Mutating a minibinder against a DUF3806 domain-containing protein

The target was a DUF3806 domain-containing protein from Bacillota.

Target sequence (possibly a single domain of the protein): MEIQNTAAKSCENLAATAVEYAASLGKVLDYTPASVSVLDEILQIYHEDIHHSEPTEDQVYSVALIFGAYLGECIRLSVPQDSGCQWVIVEGEPVLDQMGVRFGPVSKVYRRLTNCEEESLIPYFHVVAGFVRERPEFDS

Starting binder sequence: MDRELEVSKFFDEVISALEELAKSSGGNSESWKFLLAFFRRSRKDIEEVISEYEFSSLEELLSFLDIEVYPKQ

Structure prediction before any mutation:
């Protein structure tokens, strides 16, 4: 089964895994914009746990794939189906693409998990979801 | 300098940089125009990000937002 041919299905499955992980922590991820705040809380828990568990970079990246796919699904589902927003694979990593503008929710989550300075998902989501929702009406 | 004025001035610089990219790009000109139009419409939200986080360039802002225009030229 080729992952490039099924990027969207792979990301749907990763996002479903995120929902399961959240449930194990007593948290609800329901793909709403409000759930991005819940996701940010979950990522803070994982971020703080890094100091105790000392996971490998590959283990941290696996978590970032799961929750980054969830974040990207929140972005993709926040827009009309005909917006052209879609998952594509770039160098093995799923990213969202709309009209050649690409967003990296996996990368954003990875930086949230690993960076001491907080990279809040809330301002990120508001800007990016607004971007993919709007079609340019200007004479571009 | 007034913080709100600093944020507004930086946003204007970002718009100018995007305008140059949209004019000068080859195969990705339409993607830059799409991003430029979005930034113009989203001024309030983007200024809010700028006011909370320090950026010195368009490249730093785009890195923070994990935005990349493809294909690269």
């Amino acid at each position: 089964m080729e992952i490039q041919n099924t990027a969207a299905k792979s990301c749907e499955n990763l996002a479903a895994t995120a929902v399961e992980y959240a449930a194990s922590l007593g948290k609800v991820l329901d793909y709403t914009p409000a759930s991005v705040s819940v996701l940010d809380e979950i990522l803070q828990i994982y971020h703080e746990d890094i100091h105790h568990s000392e996971p490998t970079e590959d283990q941290v990246y696996s978590v970032a794939l799961i929750f980054g796919a969830y974040l990207g699904e929140c972005i993709r589902l926040s827009v009309p189906q005909d917006s052209g927003c879609q998952w594509v694979i770039v160098e093995g990593e799923p990213v969202l693409d709309q009209m050649g503008v690409r967003f990296g929710p996996v990368s954003k989550v990875y930086r949230r998990l690993t960076n001491c300075e907080e990279e809040s998902l809330i301002p990120y989501f508001h800007v990016v979801a607004g971007f993919v929702r709007e079609r340019p009406e200007f004479d571009s | 300098m007034d913080r709100e004025l600093e944020v507004s001035k930086f946003f204007d610089e970002v718009i100018s940089a995007l305008e140059e990219l949209a004019k000068s790009s080859g195969g990705n000109s339409e993607s830059w125009k799409f991003l430029l139009a979005f930034f113009r419409r989203s001024r309030k939200d983007i200024e809010e990000v700028i006011s909370e986080y320090e950026f010195s360039s368009l490249e730093e802002l785009l890195s923070f937002l994990d935005i990349e225009v493809y294909p690269k030229q």

All structures and effects on binding described here were computed rather than measured, so they may be mistaken.

The first candidate carried F34V, in the binder's second helix, and was predicted to bind about as well as its parent, the starting design. F34 had rested against target residues Q98, M99 and V101. The smaller valine lost Q98 but still reached M99 and V101, which suggested that a modest hydrophobic side chain was enough here. The parent was retained.

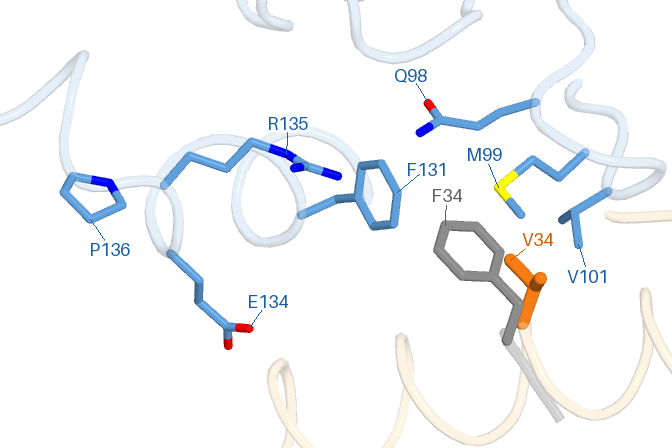
F34V near target Q98, M99 and V101, with the old side chain in gray, the new one in orange and target residues in blue. Dashes in these pictures mark polar contacts in a single prediction; the text counts only contacts that most of the models share.

I67F, in the binder's strand, was predicted to impair binding. Isoleucine had touched target F103, whereas phenylalanine also reached V101, V128 and F131. Elsewhere, binder R41 met target E134, and binder D66 gained a hydrogen bond to the backbone of target G104. These added contacts did not explain the result, although the ring may have been too bulky for a strand lying so close to the target. The mutation was dropped.

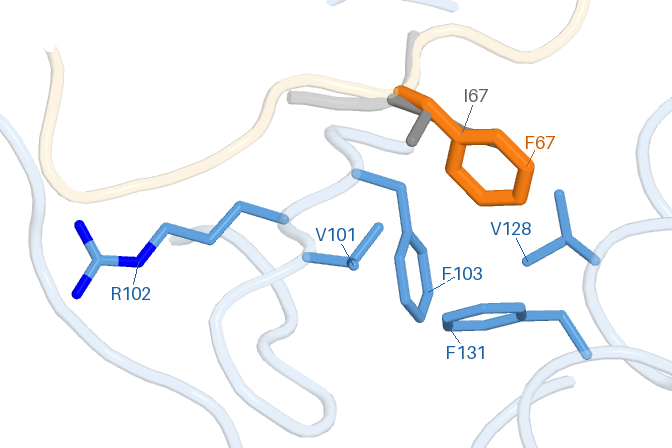
I67F with target V101, F103, V128 and F131.

For F38R, in the second helix, the predicted effect was positive. Phenylalanine had lain against target V127 and F131. Arginine gave up V127, stayed against F131 and formed a hydrogen bond to its backbone, while binder F39, S42 and I46 also came into contact with that residue. Arginine combines a long aliphatic stem with a tip that donates hydrogen bonds, which suits the edge of a hydrophobic patch. In this background, the gain may have come from the new bond, the closer fit of the helix around target F131, or both. This candidate became the parent.

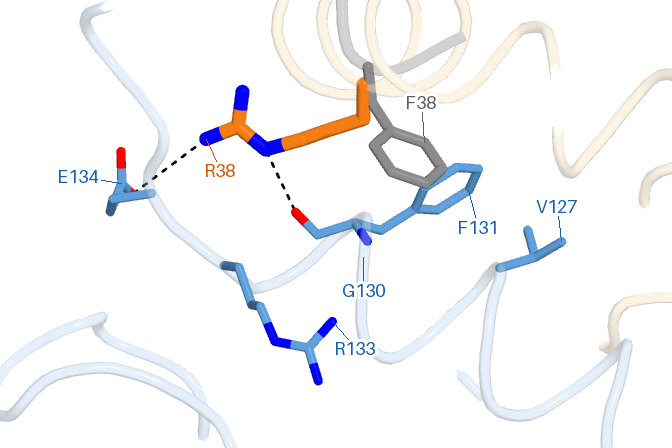
F38R beside target V127, F131 and E134.

S42V+Y70F underperformed the new parent in silico. In the second helix, valine kept the contact of S42 with target F131 and added G130. In the loop after the strand, phenylalanine preserved both the backbone hydrogen bond of Y70 to target G100 and its contact with R102. Each mutation removed a hydroxyl group, but the contacts showed no clear cause, and neither could be blamed alone. Both were discarded.

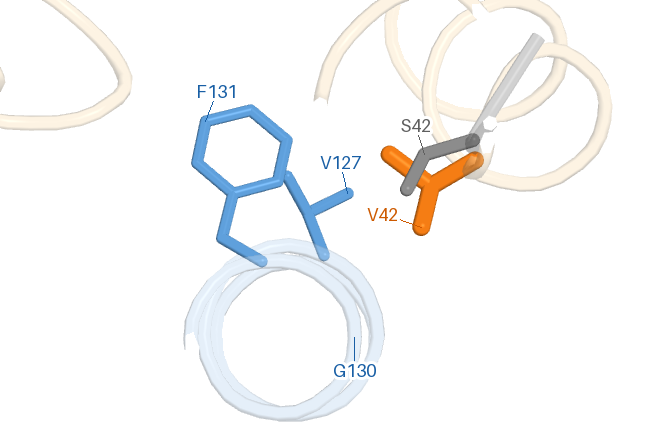
S42V with target V127, G130 and F131.

D66P, in the loop leading into the strand, was predicted to diminish binding severely. D66 had paired its backbone with target G104, hydrogen-bonded to S107, leaned on K108 and formed a salt bridge with R111. The proline candidate could not be placed reliably on the target, so its contacts were unknown. Proline has neither an amide hydrogen nor a charge, and it restricts the backbone, so it probably disrupted several of these interactions together. The parent was unchanged.

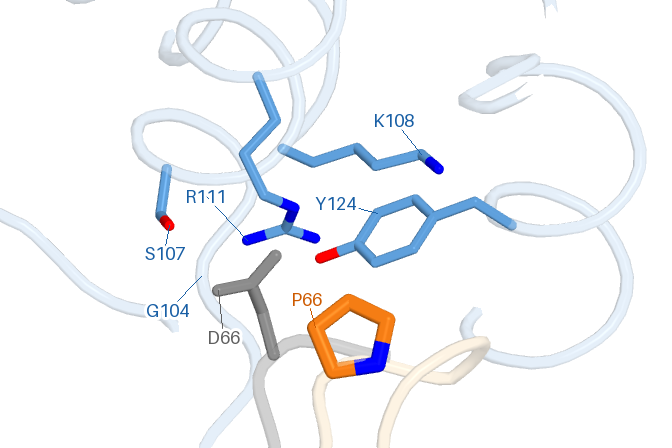
D66P with target G104, S107, K108 and R111.

The Y70V candidate was predicted to bind worse than the parent and was set aside. Like tyrosine, valine made the backbone hydrogen bond to target G100 and touched R102, so no lost partner accounted for the decline. A short, branched, nonpolar side chain may simply be a poorer neighbor for arginine than a tyrosine ring is.

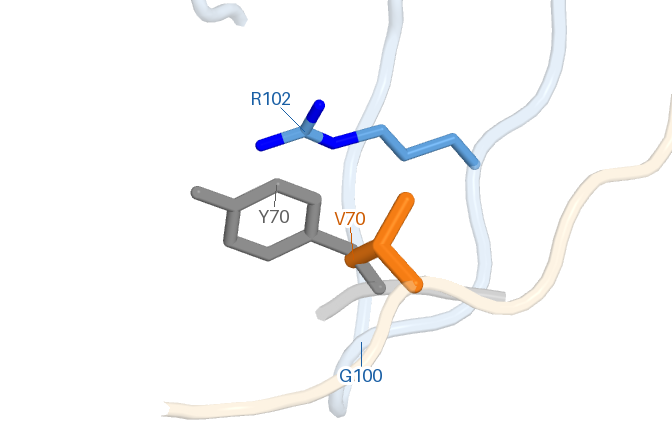
Y70V next to target G100 and R102.

L35V+I67M had a strongly negative predicted effect. In the second helix, L35 had spanned target V101 and F131, but valine reached only V101. In the strand, methionine kept the contacts of I67 with target F103 and F131 and added V101. Binder S31 also lost touch with target G100, while binder F34 gained target P136. Reshaping two side chains that shared a hydrophobic surface may have spoiled their joint fit, but their effects could not be separated. Neither was kept.

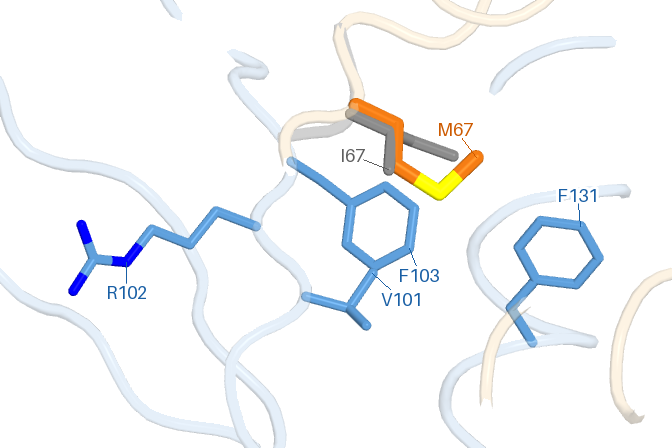
I67M among target V101, F103 and F131.

V49A+D66F was predicted to impair binding. Binder position 49, in the second helix, only grazed target P123 and V127 with either side chain. F66 preserved the backbone pairing with target G104 and lay against S107, K108 and R111, but the hydrogen bond to S107 and the salt bridge to R111 were gone. Binder R38 picked up a contact with target E134. Loss of the carboxylate at this polar, positively charged site was the likelier cause, though V49A could have contributed. The parent stayed in place.

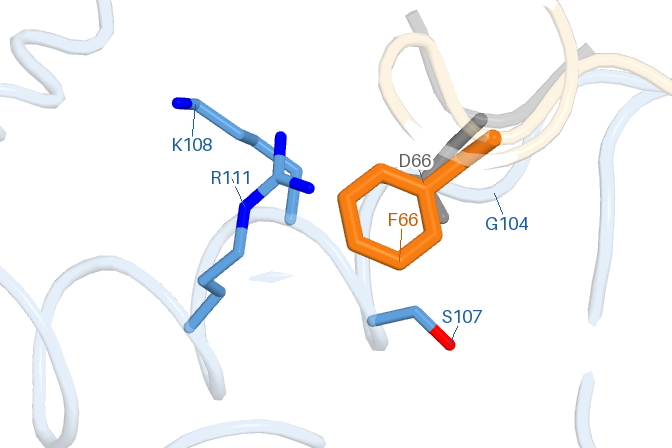
D66F facing target G104, S107, K108 and R111.

F64W+D66E was predicted to boost binding. In the third helix, F64 had made a hydrogen bond from its backbone to target R111. The backbone of W64 bonded to target K108 instead, and the residue settled against P123 and Y124, whose rings offer a suitable surface for a broad indole. E66 retained all the interactions of aspartate, including those with target S107 and R111, on a longer side chain. Either the new ring contacts or the acid's extra reach could have helped. The pair joined F38R in the new parent.

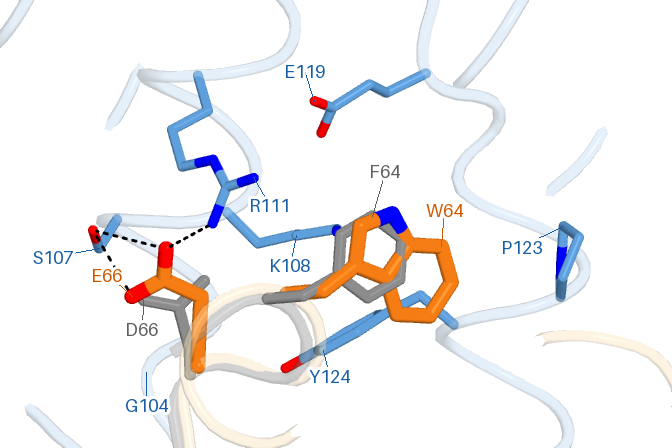
F64W+D66E with target S107, K108, R111, P123 and Y124.

With L65G, in the third helix, the binder underperformed this parent in silico. Leucine had rested on target V127, whereas glycine only brushed Y124 and V128. Binder W64 gained a contact with target V127, but this apparently did not compensate. Glycine both removes a hydrophobic side chain and tends to destabilize helices, and either effect could have mattered. L65 was retained.

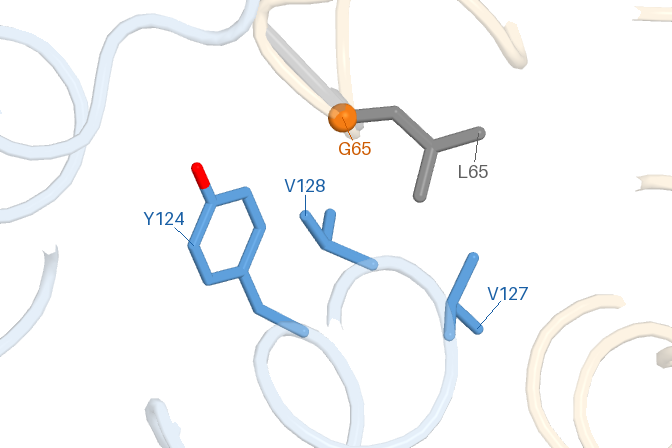
L65G near target Y124, V127 and V128.

The A37L+I67T candidate was predicted to bind far worse. A37, in the second helix, had made no consistent contact with the target, while I67 had sat against target F103 and F131. No dependable binding arrangement emerged for the candidate. Placing a smaller, polar threonine against these aromatic rings was a plausible cause, although leucine at position 37 might also have disturbed the binder. The pair was rejected.

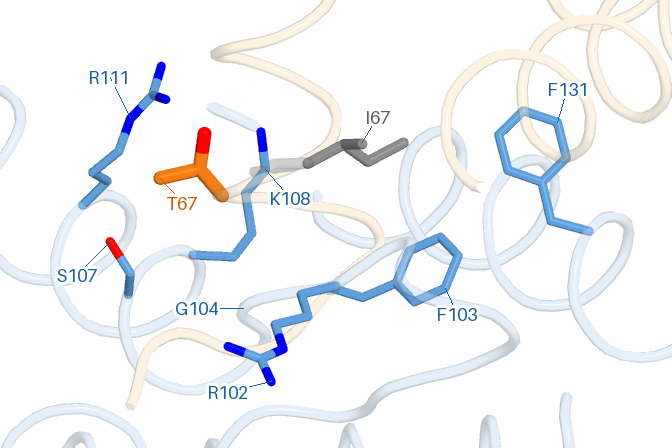
I67T, laid onto the parent's pose, with target R102, F103, G104 and F131.

The reversion R38F left predicted binding essentially unchanged. Arginine had hydrogen-bonded to the backbone of target F131 and touched both F131 and E134. Phenylalanine instead contacted target V127, V128 and F131, while binder L35, F39 and S42 lost their contacts with F131. The earlier advantage of arginine therefore did not reappear alongside W64 and E66, suggesting that its value depended on the rest of the interface. The parent kept R38.

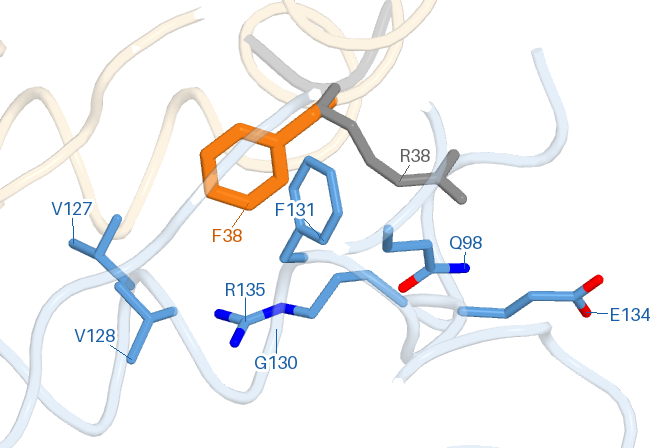
R38F beside target V127, V128, F131 and E134.

The predicted effect of E66L was negative. Leucine maintained the backbone pairing with target G104 and still touched S107, K108 and R111, and binder K72 gained a contact with target M99. However, leucine could not reproduce glutamate's hydrogen bond to target S107 or its salt bridge to R111. As a single mutation that preserved the backbone bond, E66L gave the clearest indication that the acidic group itself mattered. It was not adopted.

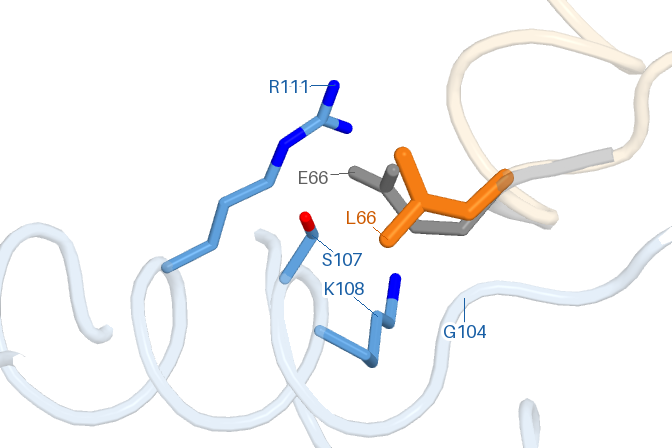
E66L with target G104, S107, K108 and R111.

Y53F+E66D was predicted to diminish binding. Binder position 53, in a loop, exchanged a glancing contact with target S120 for an equally faint one with E118. Aspartate kept glutamate's bonds to target G104, S107 and R111 but no longer nestled against S107 and K108, and binder K72 again met target M99. The looser fit suggested that glutamate's length was useful, although Y53F prevented a clean comparison. The parent was retained.

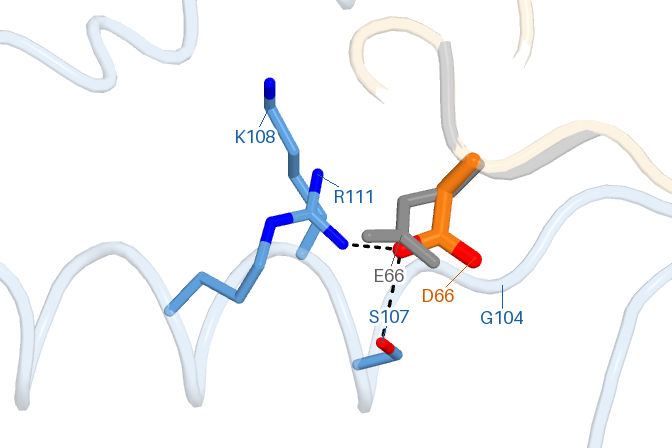
E66D facing target G104, S107, K108 and R111.

F34E+I67P underperformed by a wide margin in silico. Of the target residues around F34, glutamate kept V101 and lost Q98 and M99. Proline at position 67 kept target F103 and lost F131. The disturbance extended further: binder S31 lost its hydrogen bond to target M99, binder L65 left target V127, and binder R38 moved its hydrogen bond from the backbone of target F131 to that of Q98 while touching V101. A charge on a largely nonpolar surface and a proline in a paired strand were both plausible causes. Neither was carried forward.

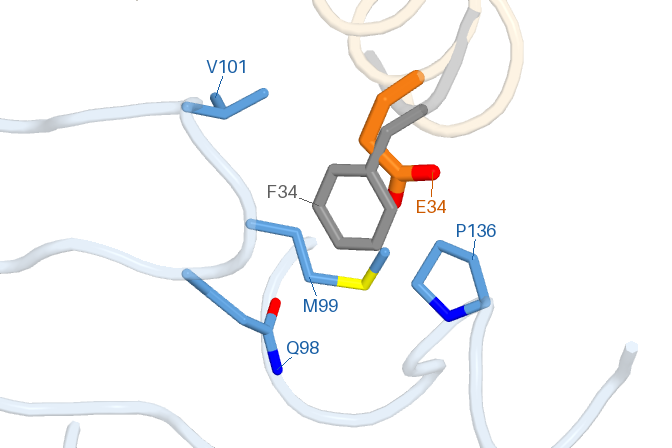
F34E near target Q98, M99, V101 and P136.

For Y70E, the predicted effect was neutral. Glutamate kept the backbone hydrogen bond to target G100 and the contact with R102, and it added closer contact with G100 and a salt bridge to R102. It also came near the negatively charged target D97, so attraction and repulsion may have offset each other. Taken with Y70V, this suggested that either a tyrosine ring or a carboxylate suited the target arginine better than valine did. Y70 remained in the parent.

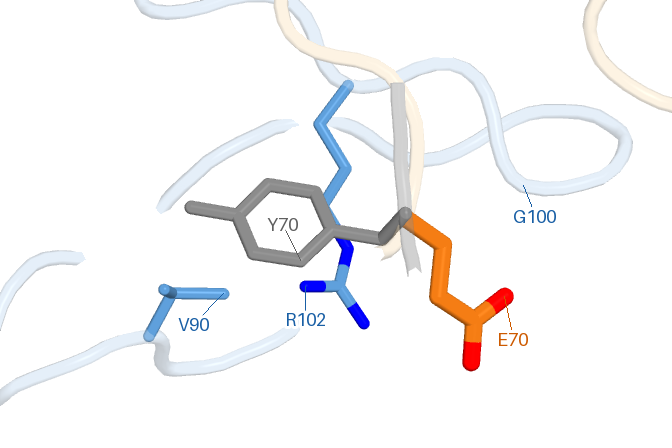
Y70E with target V90, G100 and R102.

R40K, in the second helix, performed on a par with the parent in silico. Neither arginine nor lysine made a lasting contact with the target, and the exchange preserved the positive charge. A hydrogen bond appeared between binder W64 and target E119 without evident benefit, and the mutation was not kept.

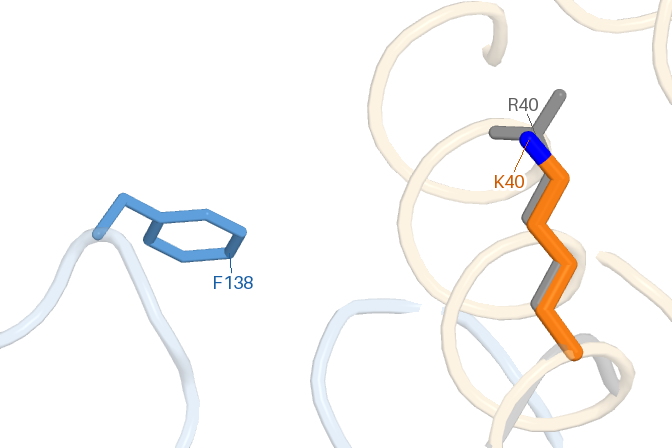
R40K with target F138.

The best design overall was F38R+F64W+D66E. It was predicted to bind far better than the starting design, and its interface was modelled with confidence.

Final binder sequence: MDRELEVSKFFDEVISALEELAKSSGGNSESWKFLLARFRRSRKDIEEVISEYEFSSLEELLSWLEIEVYPKQ

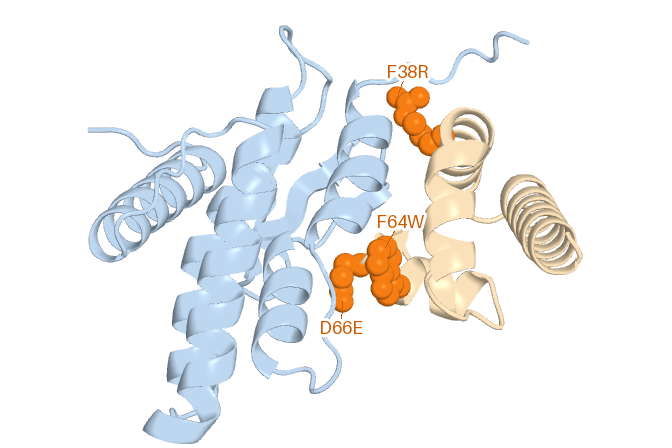
The whole final complex, with the target in pale blue, the binder in pale orange and the side chains of F38R+F64W+D66E as orange spheres.

Against this target, the predictions favored a binder whose backbone at positions 66, 68 and 70 paired with target G104, R102 and G100, with binder S31 bonding to the backbone of target M99 nearby. Position 66 called for an acid, probably best supplied by glutamate, to engage target S107 and R111. Position 67 did best with isoleucine against target F103 and F131, and position 70 accepted tyrosine or glutamate beside target R102.

In the helices, the predictions favored covering the target's hydrophobic surface, with binder L35 on target V101 and F131, binder L65 on target V127, and, in combination with E66, binder W64 on target P123 and Y124. Binder R38, F39, S42 and I46 surrounded target F131, although phenylalanine served about equally at position 38 in the final background. Position 34 accepted phenylalanine or valine.

The predictions argued against proline or a nonpolar side chain at binder position 66, phenylalanine at 67, glycine at 65 and valine at 70. Methionine, threonine and proline at 67 also warranted caution, since each appeared in a candidate predicted to bind far worse, though always with a second mutation.